The target is a MaoC-like domain-containing protein from a Rhodospirillaceae bacterium.

Target sequence: MTNVVNDQAPFSDVIHFEDFALGDHFRYGAYEMKRDEMIAFAEQFDPEPFHLDADAAKAMGWDDLIASGPHVCSAWRRMSKDAFTAADAFVSPGWDAIRWRMPVLVGHILTVTSEVIEARPLKSRPNLGYVEFNNVIRNQHDDITTTMVTKWMIHRRSGD

Starting nanobody, numbered sequentially along its chain: EVQLVESGGGVVQPGGSLRLSCAASGFTLRGLNLYWYRQAAGIERELIASIISNGRLSYVDSVKGRFTISRDNSENTMYLQMNSLRAEDTGLYYCTAEPALYRLRGPGEGPGYWGQGTLVTVSS

Structure prediction before any mutation:
């Protein structure tokens, strides 16, 4: 296989609603799940023994400390923010259909594929469009760890 | 011509060190996500180290503390410094580069990677 340069890779300008079409796929990441960050998150938000203590996780049959589910979603958010930093975003109205399909362990390196499953103008806010993504989060072994649907309101390009 | 070319592989004793290079020609590495993969005989290729466009580093546990990925934009080259090598590090090492974000035209393969790989053999 020869080198393939993705001819859609550079968004040379600010990203707007019109840059998204139904069926577009985006790939981004990576994000390493680090032990100290996983423990800190769990201490604050999800203090289950198997998120705080590797021996507790091993007693339950896992190879090491496992990440809190919400932390994996937060890792997704960090990856998506970094990837789409040039977007003229408004807000997100929510996330749906979160499924934690397998444990995320210390040292997993996560990447994302996001598919546009809906893209439409907002009738009530004519300067905004709505984009909905199906997200698949994989570890470095290409195993699907998490799937989630995310929603985004993003500014339309001006008519100029 | 657009290429990534790996070099620096060889035969080394356990506990030894090697430095792999991945030189880009025809395009610049600056601003790209850069990765090293390893493939042992009979096993799927695995990601072992990355440096993404914002500088964040990642390593799989089996190489953490022993391997260091780095980028030199002035030489348009990335490196993998491998220390404290073990027999299980034997394999074919590939580098890849890709945009931090890219769009595909539809279902299908993402961007490929290239290079023939460079062979690392750790044997006594």
């Amino acid at each position: 296989m020869t080198n393939v340069v993705n001819d859609q890779a550079p968004f040379s300008d600010v990203i707007h609603f019109e840059d998204f079409a139904l069926g577009d796929h985006f790939r981004y990441g990576a994000y390493e799940m680090k032990r100290d960050e996983m423990i800190a998150f769990a201490e604050q938000f999800d203090p289950e023994p198997f998120h705080l203590d590797a021996d507790a996780a091993k007693a339950m049959g896992w190879d090491d400390l496992i990440a809190s589910g919400p932390h994996v979603c937060s890792a997704w958010r960090r990856m998506s923010k970094d990837a789409f930093t040039a977007a003229d975003a408004f807000v997100s109205p929510g996330w749906d259909a979160i499924r934690w399909r397998m444990p995320v362990l210390v040292g997993h390196i996560l990447t994302v594929t996001s598919e546009v499953i809906e893209a439409r103008p907002l009738k009530s806010r004519p300067n905004l469009g709505y984009v909905e993504f199906n997200n698949v989060i994989r570890n470095q072994h290409d195993d699907i760890t998490t799937t989630m649907v995310t929603k985004w309101m993003i500014h339309r390009r001006s008519g100029d | 011509e657009v290429q990534l070319v790996e070099s620096g592989g060889g035969v080394v004793q356990p506990g030894g060190s090697l430095r792999l290079s991945c030189a880009a020609s025809g395009f610049t590495l600056r601003g790209l996500n850069l990765y090293w993969y390893r493939q042992a005989a009979g096993i799927e290729r695995e990601l072992i180290a990355s440096i993404i466009s914002n500088g964040r580093l990642s390593y799989v546990d089996s190489v953490k503390g022993r391997f260091t990925i780095s980028r030199d934009n002035s030489e348009n080259t990335m490196y993998l410094q491998m220390n404290s090598l073990r027999a299980e590090d034997t394999g074919l090492y590939y580098c890849t580069a890709e945009p931090a974000l890219y769009r595909l035209r539809g279902p299908g393969e993402g961007p490929g990677y290239w290079g023939q790989g460079t062979l690392v053999t750790v044997s006594s």

Every structure and binding outcome here is a prediction from a modeled interface, not a measurement.

## Step 1: Positions 104 and 106

We begin in the binder's CDR3 loop, with Leu104→Glu and Gly106→Asn. The starting nanobody has no reliable placement on the target, so we have no earlier contacts to consult.

Predicted binding is greatly improved, and this becomes our template, the design we build on. Glu104 makes a backbone-to-backbone hydrogen bond with target His25, rests against His25 and Arg27, and forms a salt bridge with that arginine. Asn106 finds no lasting partner. Pairing with a target strand may help anchor the loop, but we cannot credit either replacement alone.

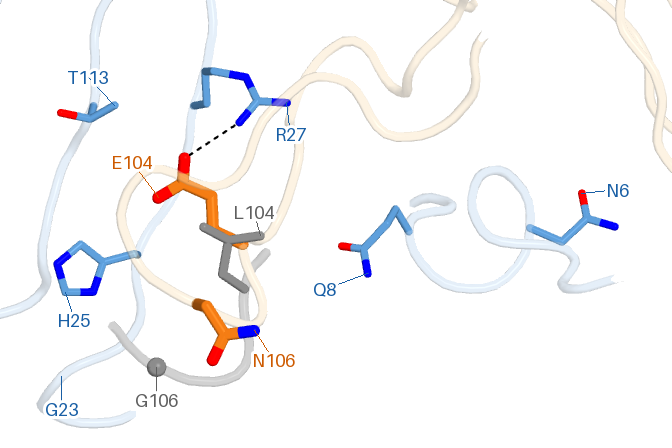
Leu104→Glu and Gly106→Asn near target His25 and Arg27, with old side chains gray, new ones orange and target residues blue. Each close-up shows one of several predicted models, with close polar atoms joined by dashes; the discussion ignores those that don't recur across predictions.

## Step 2: Positions 33 and 112

Next come Asn33→Phe in CDR1 and Gly112→Asn in CDR3. Asn33 hydrogen-bonds to the backbone of target Gly29, while Gly112 has no regular contact.

The variant ranks far worse, and we keep the template. No dependable complex emerges. A phenyl ring cannot supply asparagine's hydrogen bond and may crowd the target loop, though losing a flexible glycine could also matter.

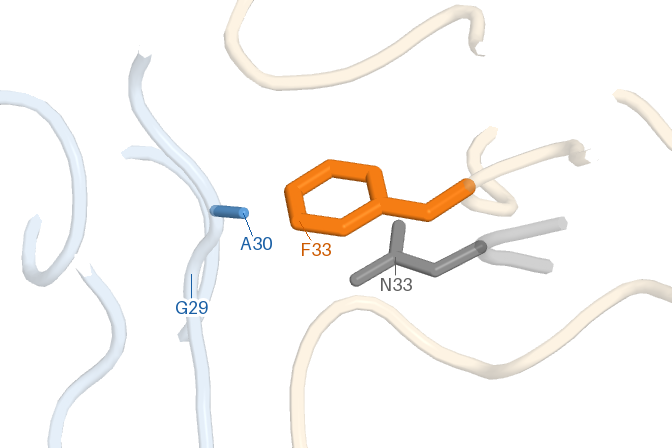
Asn33→Phe beside target Gly29 and Ala30.

## Step 3: Positions 27 and 101

Now consider the binder replacements Phe27→Leu in CDR1 and Leu101→Asn in CDR3. Phe27 touches target Val5, and Leu101 sits in a hydrophobic patch made by target Phe11, Phe26, Ala83 and Phe84.

This pair ranks far better, and both are carried forward. Leu27 has no steady contact. Asn101 stays against Ala83 and Phe84 and hydrogen-bonds to the Ala83 backbone. Elsewhere, binder Tyr37 gains a hydrogen bond to target Arg27, binder Ile52 meets target Asp82, and binder Asp61 pairs backbones with target Gly107. The Glu104 salt bridge goes, as do CDR3 contacts with target Gln8 and Ala9. The gain may come from this broader resettling, away from the target's N-terminal segment.

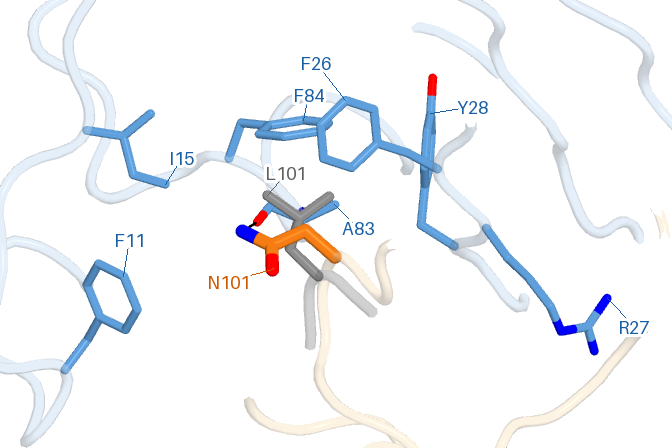
Leu101→Asn among target Phe11, Phe26, Ala83 and Phe84.

## Step 4: Positions 100, 101 and 104

Within CDR3 we have Ala100→Pro, Asn101→Leu and Glu104→Leu. Ala100 grazes target Arg27, Tyr28 and Ala83. Asn101 contacts Ala83 and Phe84, and Glu104 holds the His25 backbone while leaning on Arg27.

Predicted binding is improved, so all three enter the template. The pose shifts, and binder Tyr37 loses its bond to Arg27. Leu101 now nestles against target Phe11, Phe26, Tyr28, Ala83 and Phe84. Leu104 keeps the backbone bond and lies along His25, Phe26 and Arg27, while Pro100 touches as lightly as alanine does. Greater hydrophobic burial and a stiffer loop are both plausible reasons. Notice that position 104 evidently does not require a negative charge.

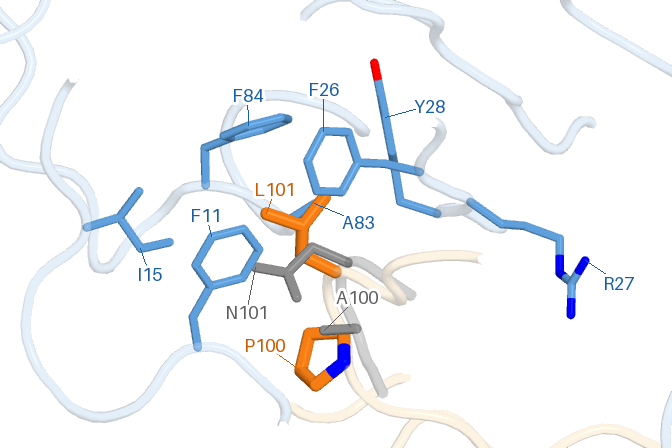
Asn101→Leu and Ala100→Pro with target Phe11, Phe26, Tyr28, Ala83 and Phe84.

## Step 5: Positions 56 and 102

Here Arg56→Ile in CDR2 accompanies Tyr102→Phe in CDR3. Arg56 forms a salt bridge with target Asp82 and a hydrogen bond to the Ala30 backbone, but lies near the positive Arg78. Tyr102 rests on target Arg27, and their backbones pair.

Predicted binding is essentially unchanged, and the template stays. Phe102 keeps both interactions, suggesting that the hydroxyl is dispensable. Ile56 only brushes Arg78 and Asp82, so relief from repulsion may offset the lost bonds. Binder Tyr35 also takes over from Asn33 in bonding to target Gly29, and binder Ile52 gains contact with Ala30.

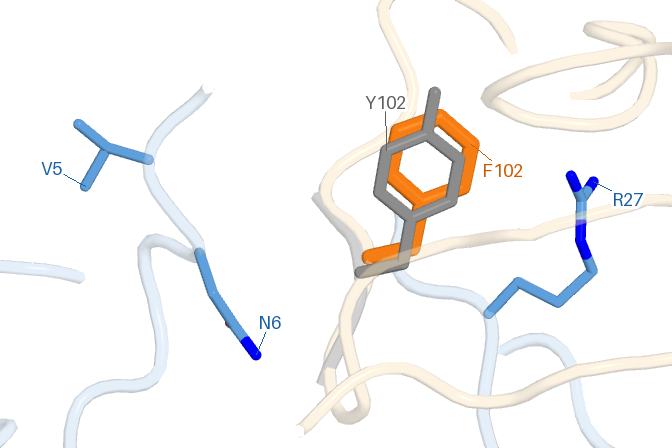
Tyr102→Phe near target Val5, Asn6 and Arg27.

## Step 6: Positions 54, 56 and 58

CDR2 receives Asn54→Pro, Arg56→Gly and Ser58→Asp. Asn54 hydrogen-bonds to target Asp82, the salt-bridge partner of Arg56. Ser58 bonds to the backbone of target Glu32 and sits against Glu32 and Ile109.

Predicted binding is sharply reduced, and the binder has no convincing placement. Both polar partners of Asp82 are gone, a negative charge arrives beside Glu32, and proline and glycine may reshape the loop. Any of these could contribute.

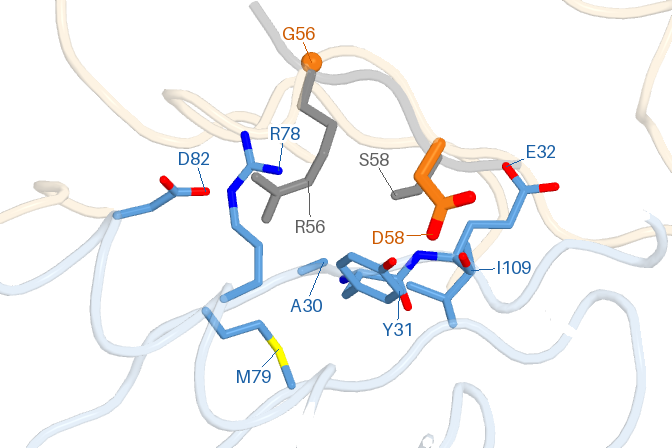
Ser58→Asp and Arg56→Gly, laid onto the template's pose, near target Glu32, Arg78, Asp82 and Ile109.

## Step 7: Positions 57 and 99

Take Leu57→Ile in CDR2 with Pro99→Ser in CDR3. Leu57 skims target Glu32 and Lys34, and Pro99 has no persistent contact.

The design ranks far worse. Ile57 keeps the same light touches, and Ser99 just reaches target Gln8. Binder Arg56 loses its bond to target Ala30 and settles against Arg78; binder Tyr102 picks up Gln8, while Leu104 leaves target Phe26. Perhaps proline holds CDR3 in a useful shape without itself needing to touch the target.

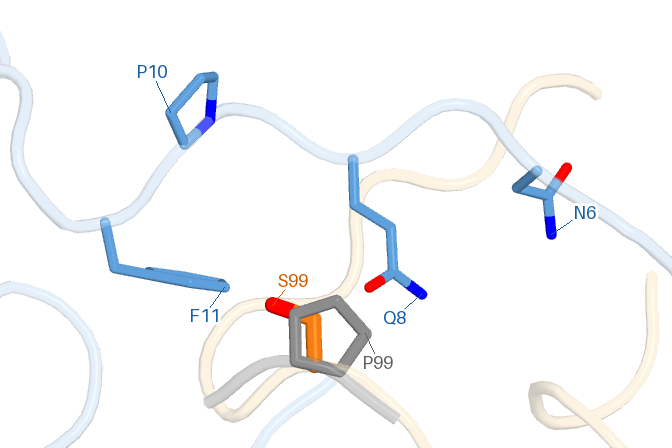
Pro99→Ser near target Gln8, Pro10 and Phe11.

## Step 8: Positions 50, 52 and 97

This step combines Ser50→Leu and Ile52→Tyr in CDR2 with Ala97→Leu in CDR3. Ser50 lightly meets target Ala30, Ile52 lies against target Asp82, and Ala97 has no stable target partner.

We see a large reduction in predicted binding, with no trustworthy pose to inspect. All three side chains grow, so crowding at the interface or within the nanobody is a reasonable guess.

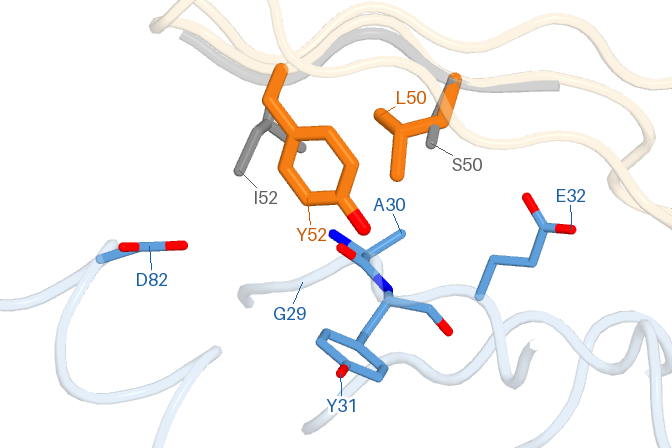
Ile52→Tyr and Ser50→Leu, overlaid on the template's pose, with target Ala30, Tyr31 and Asp82.

## Step 9: Positions 59 and 101

What about Tyr59→Phe in CDR2 with Leu101→Phe in CDR3? Tyr59 bonds through its backbone to target Glu32, and Leu101 occupies the hydrophobic patch.

This ranks far worse than the template. Phe59 preserves the backbone bond. Phe101 retains target Phe26, Ala83 and Phe84 but gives up Phe11 and Tyr28, and binder Leu104 loses Phe26. A flat ring seems to fit the patch less well than branched leucine, although the missing hydroxyl at 59 could share the blame.

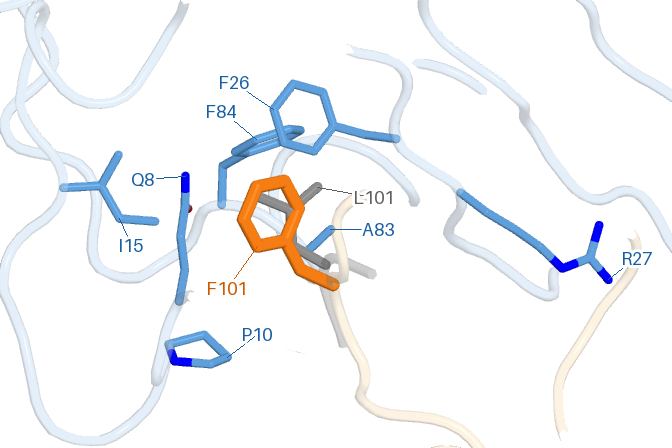
Leu101→Phe beside target Phe26, Ala83 and Phe84.

## Step 10: Positions 52 and 103

We turn to Ile52→Asp in CDR2 and Arg103→Met in CDR3. Ile52 contacts target Asp82. Arg103 stretches across target Phe11 and Phe26, hydrogen-bonds to the Asp19 backbone and forms a salt bridge with Asp24.

Predicted binding is greatly reduced, and the binder's position becomes uncertain. Charge offers a likely explanation at both sites: Asp52 would face another carboxylate, and methionine cannot reproduce arginine's polar bonds.

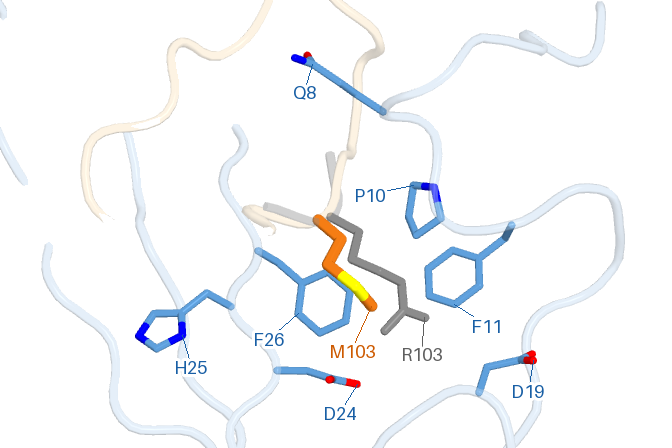
Arg103→Met with target Phe11, Asp19, Asp24 and Phe26.

## Step 11: Positions 35 and 110

The replacements are Tyr35→Thr in CDR1 and Gly110→Gln in CDR3. Tyr35 makes glancing contact with target Gly29 and Ala30, and Gly110 has no consistent partner.

The result ranks far worse. Neither new residue holds the target, and the pose moves. Binder Ile52 and Arg56 gain contacts along target Ala30 to Glu32, but framework Glu46 leaves target Gln140 and His141, and Leu47 loses its backbone bond to Gln140. The cost may be indirect, through loosening of this framework contact.

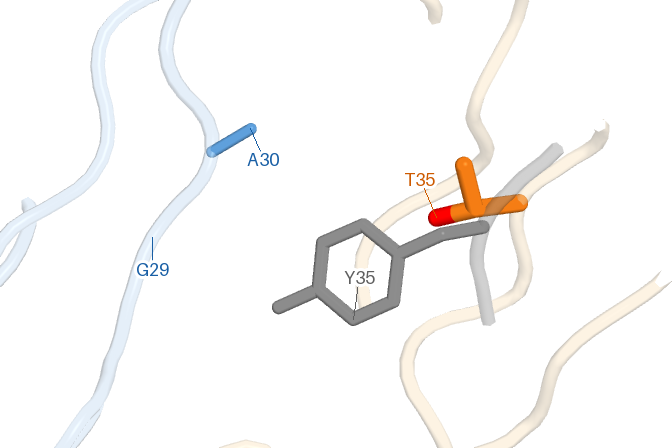
Tyr35→Thr next to target Gly29 and Ala30.

## Step 12: Positions 50 and 59

Back in CDR2, we have Ser50→Phe and Tyr59→Met. The serine grazes target Ala30, and the tyrosine's backbone bonds to target Glu32.

Predicted binding is reduced. Phe50 presses against target Ala30, Tyr31 and Ile109, and binder Ser58 gains a hydrogen bond to Glu32, but Met59 hardly reaches that glutamate. The pose shifts, and the same framework contacts with Gln140 and His141 disappear. The added packing apparently fails to repay those losses.

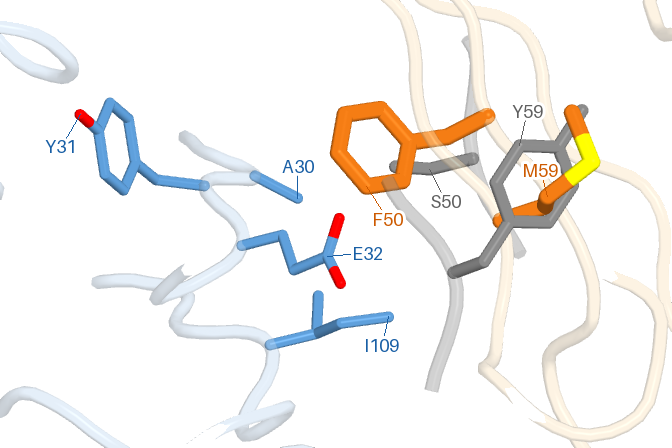
Ser50→Phe and Tyr59→Met with target Ala30, Tyr31, Glu32 and Ile109.

## Step 13: Positions 57 and 99

Now Leu57→Arg in CDR2 joins Pro99→Ser in CDR3. Recall that Leu57 brushes target Glu32 and Lys34, while Pro99 makes no steady contact.

This combination ranks far worse. Arg57 only skims Glu32, forming no salt bridge, and Ser99 rests on target Gln8. The contacts explain little. Serine at 99 is shared with step 7, which points toward loop shape, though neither step isolates it.

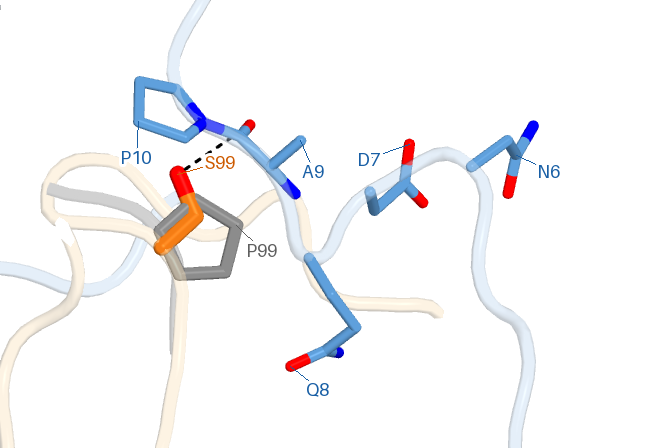
Pro99→Ser alongside target Asn6 through Pro10.

## Step 14: Positions 52, 99 and 111

Consider Ile52→Arg in CDR2, with Pro99→Leu and Pro111→Thr in CDR3. Ile52 leans on target Asp82, and neither proline regularly touches the target.

Predicted binding is strongly reduced, leaving no reliable complex. Arginine could in principle pair with Asp82, but it would add bulk and positive charge near binder Arg56 and target Arg78. Removing two prolines may also slacken CDR3.

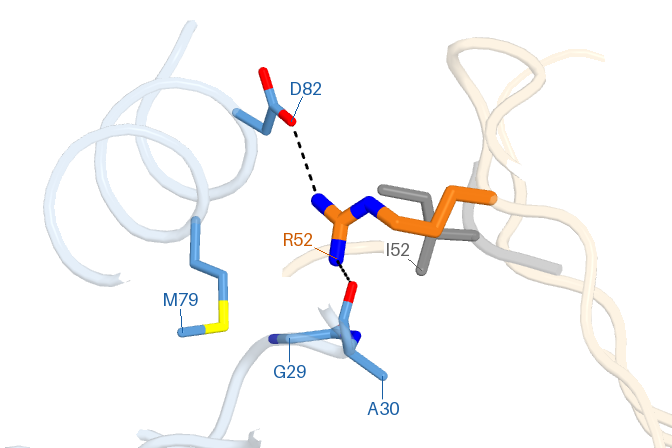
Ile52→Arg near target Ala30, Met79 and Asp82.

## Step 15: Positions 101 and 110

CDR3 takes Leu101→Tyr and Gly110→Trp. Leu101 spans the hydrophobic patch, including target Phe11 and Tyr28, whereas Gly110 lacks a lasting contact.

The pair ranks far worse. Tyr101 meets target Ile15, Phe26, Ala83 and Phe84, and Trp110 grazes Arg27. Binder Tyr35 gains a bond to the target's Gly29 backbone. As with phenylalanine, position 101 loses Phe11 and Tyr28, and Leu104 comes off Phe26. That repetition suggests a ring here disturbs the neighboring packing.

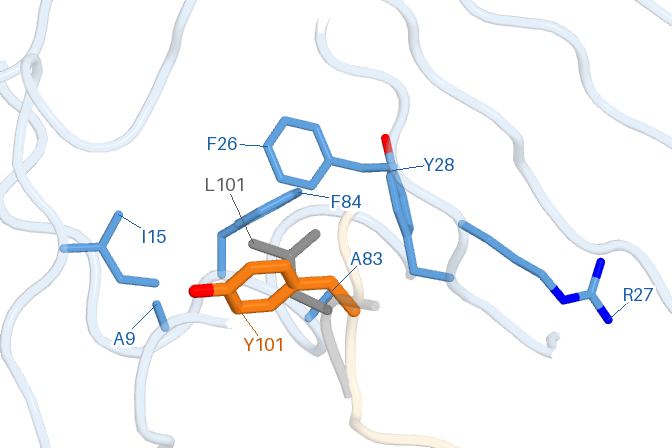
Leu101→Tyr among target Ile15, Phe26, Ala83 and Phe84.

## Step 16: Positions 33, 98 and 100

Here Asn33→His in CDR1 comes with Glu98→Val and Pro100→Trp in CDR3. Asn33 bonds to target Gly29, Glu98 forms a salt bridge with target Arg27, and Pro100 lightly touches Arg27, Tyr28 and Ala83.

The reduction in predicted binding is large, and no clear pose remains. Valine cannot keep the salt bridge, tryptophan may be too big for the site, and histidine may miss asparagine's bonding geometry. We cannot separate these effects.

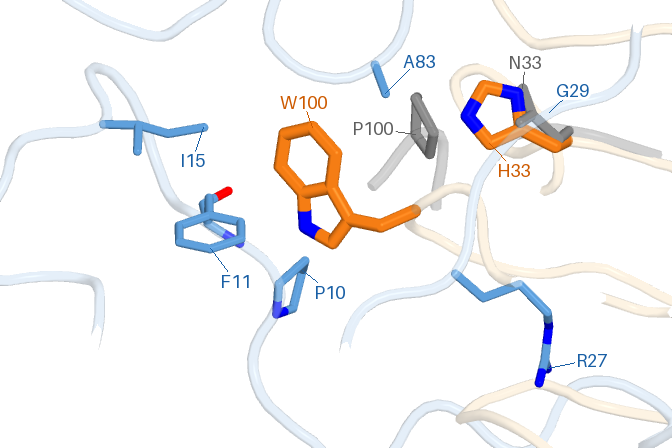
Pro100→Trp and Asn33→His, placed on the template's pose, near target Arg27, Gly29 and Ala83.

## Step 17: Positions 99, 101 and 107

Pro99→Asn, Leu101→Phe and Pro107→Asn all lie in CDR3. Pro99 has no regular partner, Leu101 sits in the hydrophobic patch, and Pro107 rests against target His25.

The variant ranks far worse and cannot be placed with confidence. That is consistent with a poorly fitting ring at 101, a loop that depends on its prolines, or both.

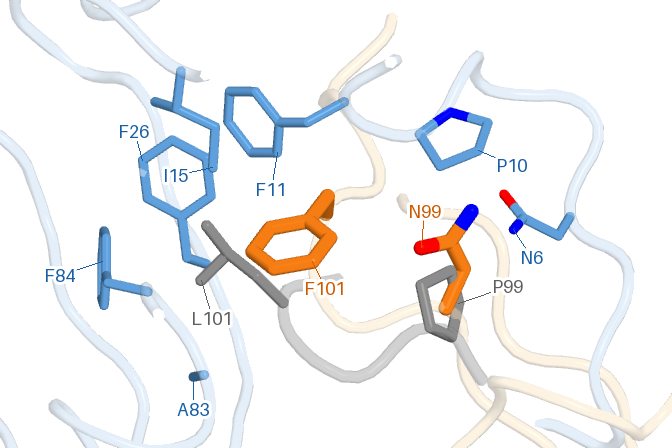
Leu101→Phe and Pro99→Asn, superimposed on the template's pose, with target Phe11, Phe26, Ala83 and Phe84.

## Step 18: Positions 33 and 103

We come to Asn33→His in CDR1 with Arg103→Phe in CDR3. Asn33 holds the backbone of target Gly29, and Arg103 links target Asp19 and Asp24 while lying over Phe11 and Phe26.

Predicted binding is much reduced, with no dependable placement, and the template stands. Phenylalanine might suit the aromatic neighbors, but like methionine it lacks arginine's charged, hydrogen-bonding tip. Histidine at 33 may contribute too.

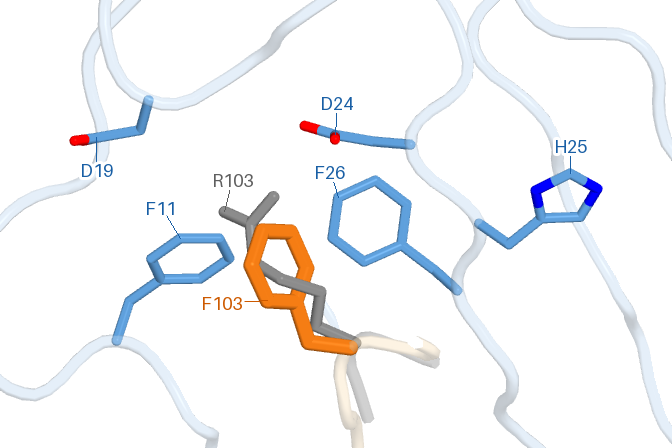
Arg103→Phe beside target Phe11, Asp19, Asp24 and Phe26.

## What this target wants

The best design is the template from step 4: EVQLVESGGGVVQPGGSLRLSCAASGLTLRGLNLYWYRQAAGIERELIASIISNGRLSYVDSVKGRFTISRDNSENTMYLQMNSLRAEDTGLYYCTAEPPLYRLRNPGEGPGYWGQGTLVTVSS

It ranks far better than the start and has a confidently predicted interface. Because positions 101 and 104 return to leucine, it differs only by Phe27→Leu, Ala100→Pro and Gly106→Asn. None of these makes substantial target contact, so they probably act through loop shape or binder placement.

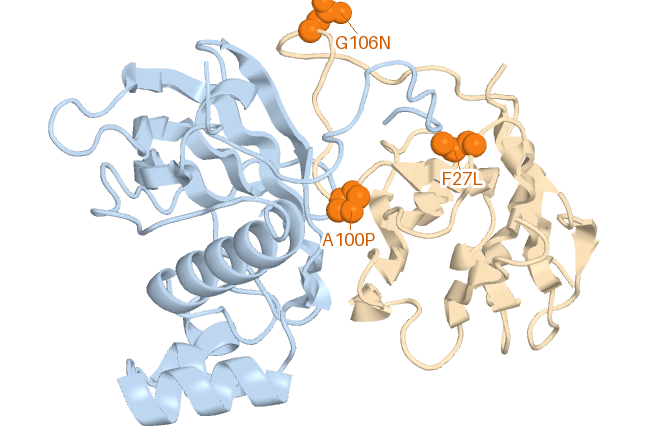
The whole final complex, with the target pale blue, the binder pale orange and side chains that differ from the start as orange spheres.

The predictions favor a CDR3 that pairs with the target's strand, using the backbones of binder residues 102 and 104 against target Arg27 and His25. Tyrosine or phenylalanine appears acceptable at 102, and leucine at 104 adds packing. The best design puts leucine at 101 in the hydrophobic patch, arginine at 103 opposite target Asp24, and glutamate at 98 opposite target Arg27. Prolines at 99, 100 and 107 plausibly support this arrangement.

Outside CDR3, the favored binder keeps small hydrogen-bonding side chains at Asn33, Asn54 and Ser58, facing target Gly29, Asp82 and Glu32 respectively. Uncharged Ile52 rests on Asp82, while Arg56 appears replaceable by isoleucine. The framework takes part too: binder Glu46, Leu47 and Val60 cover the surface formed by target Ile109, Gln140 and His141, and binder Lys64 forms a salt bridge with target Glu32.

Since every step combines replacements, advice on single positions remains an inference. With that caution, the predictions argue against aromatic rings at 33 or 101, bulk at 50, bulk or charge at 52, removing Pro99 or Arg103, and any local gain that pulls the framework away from the target.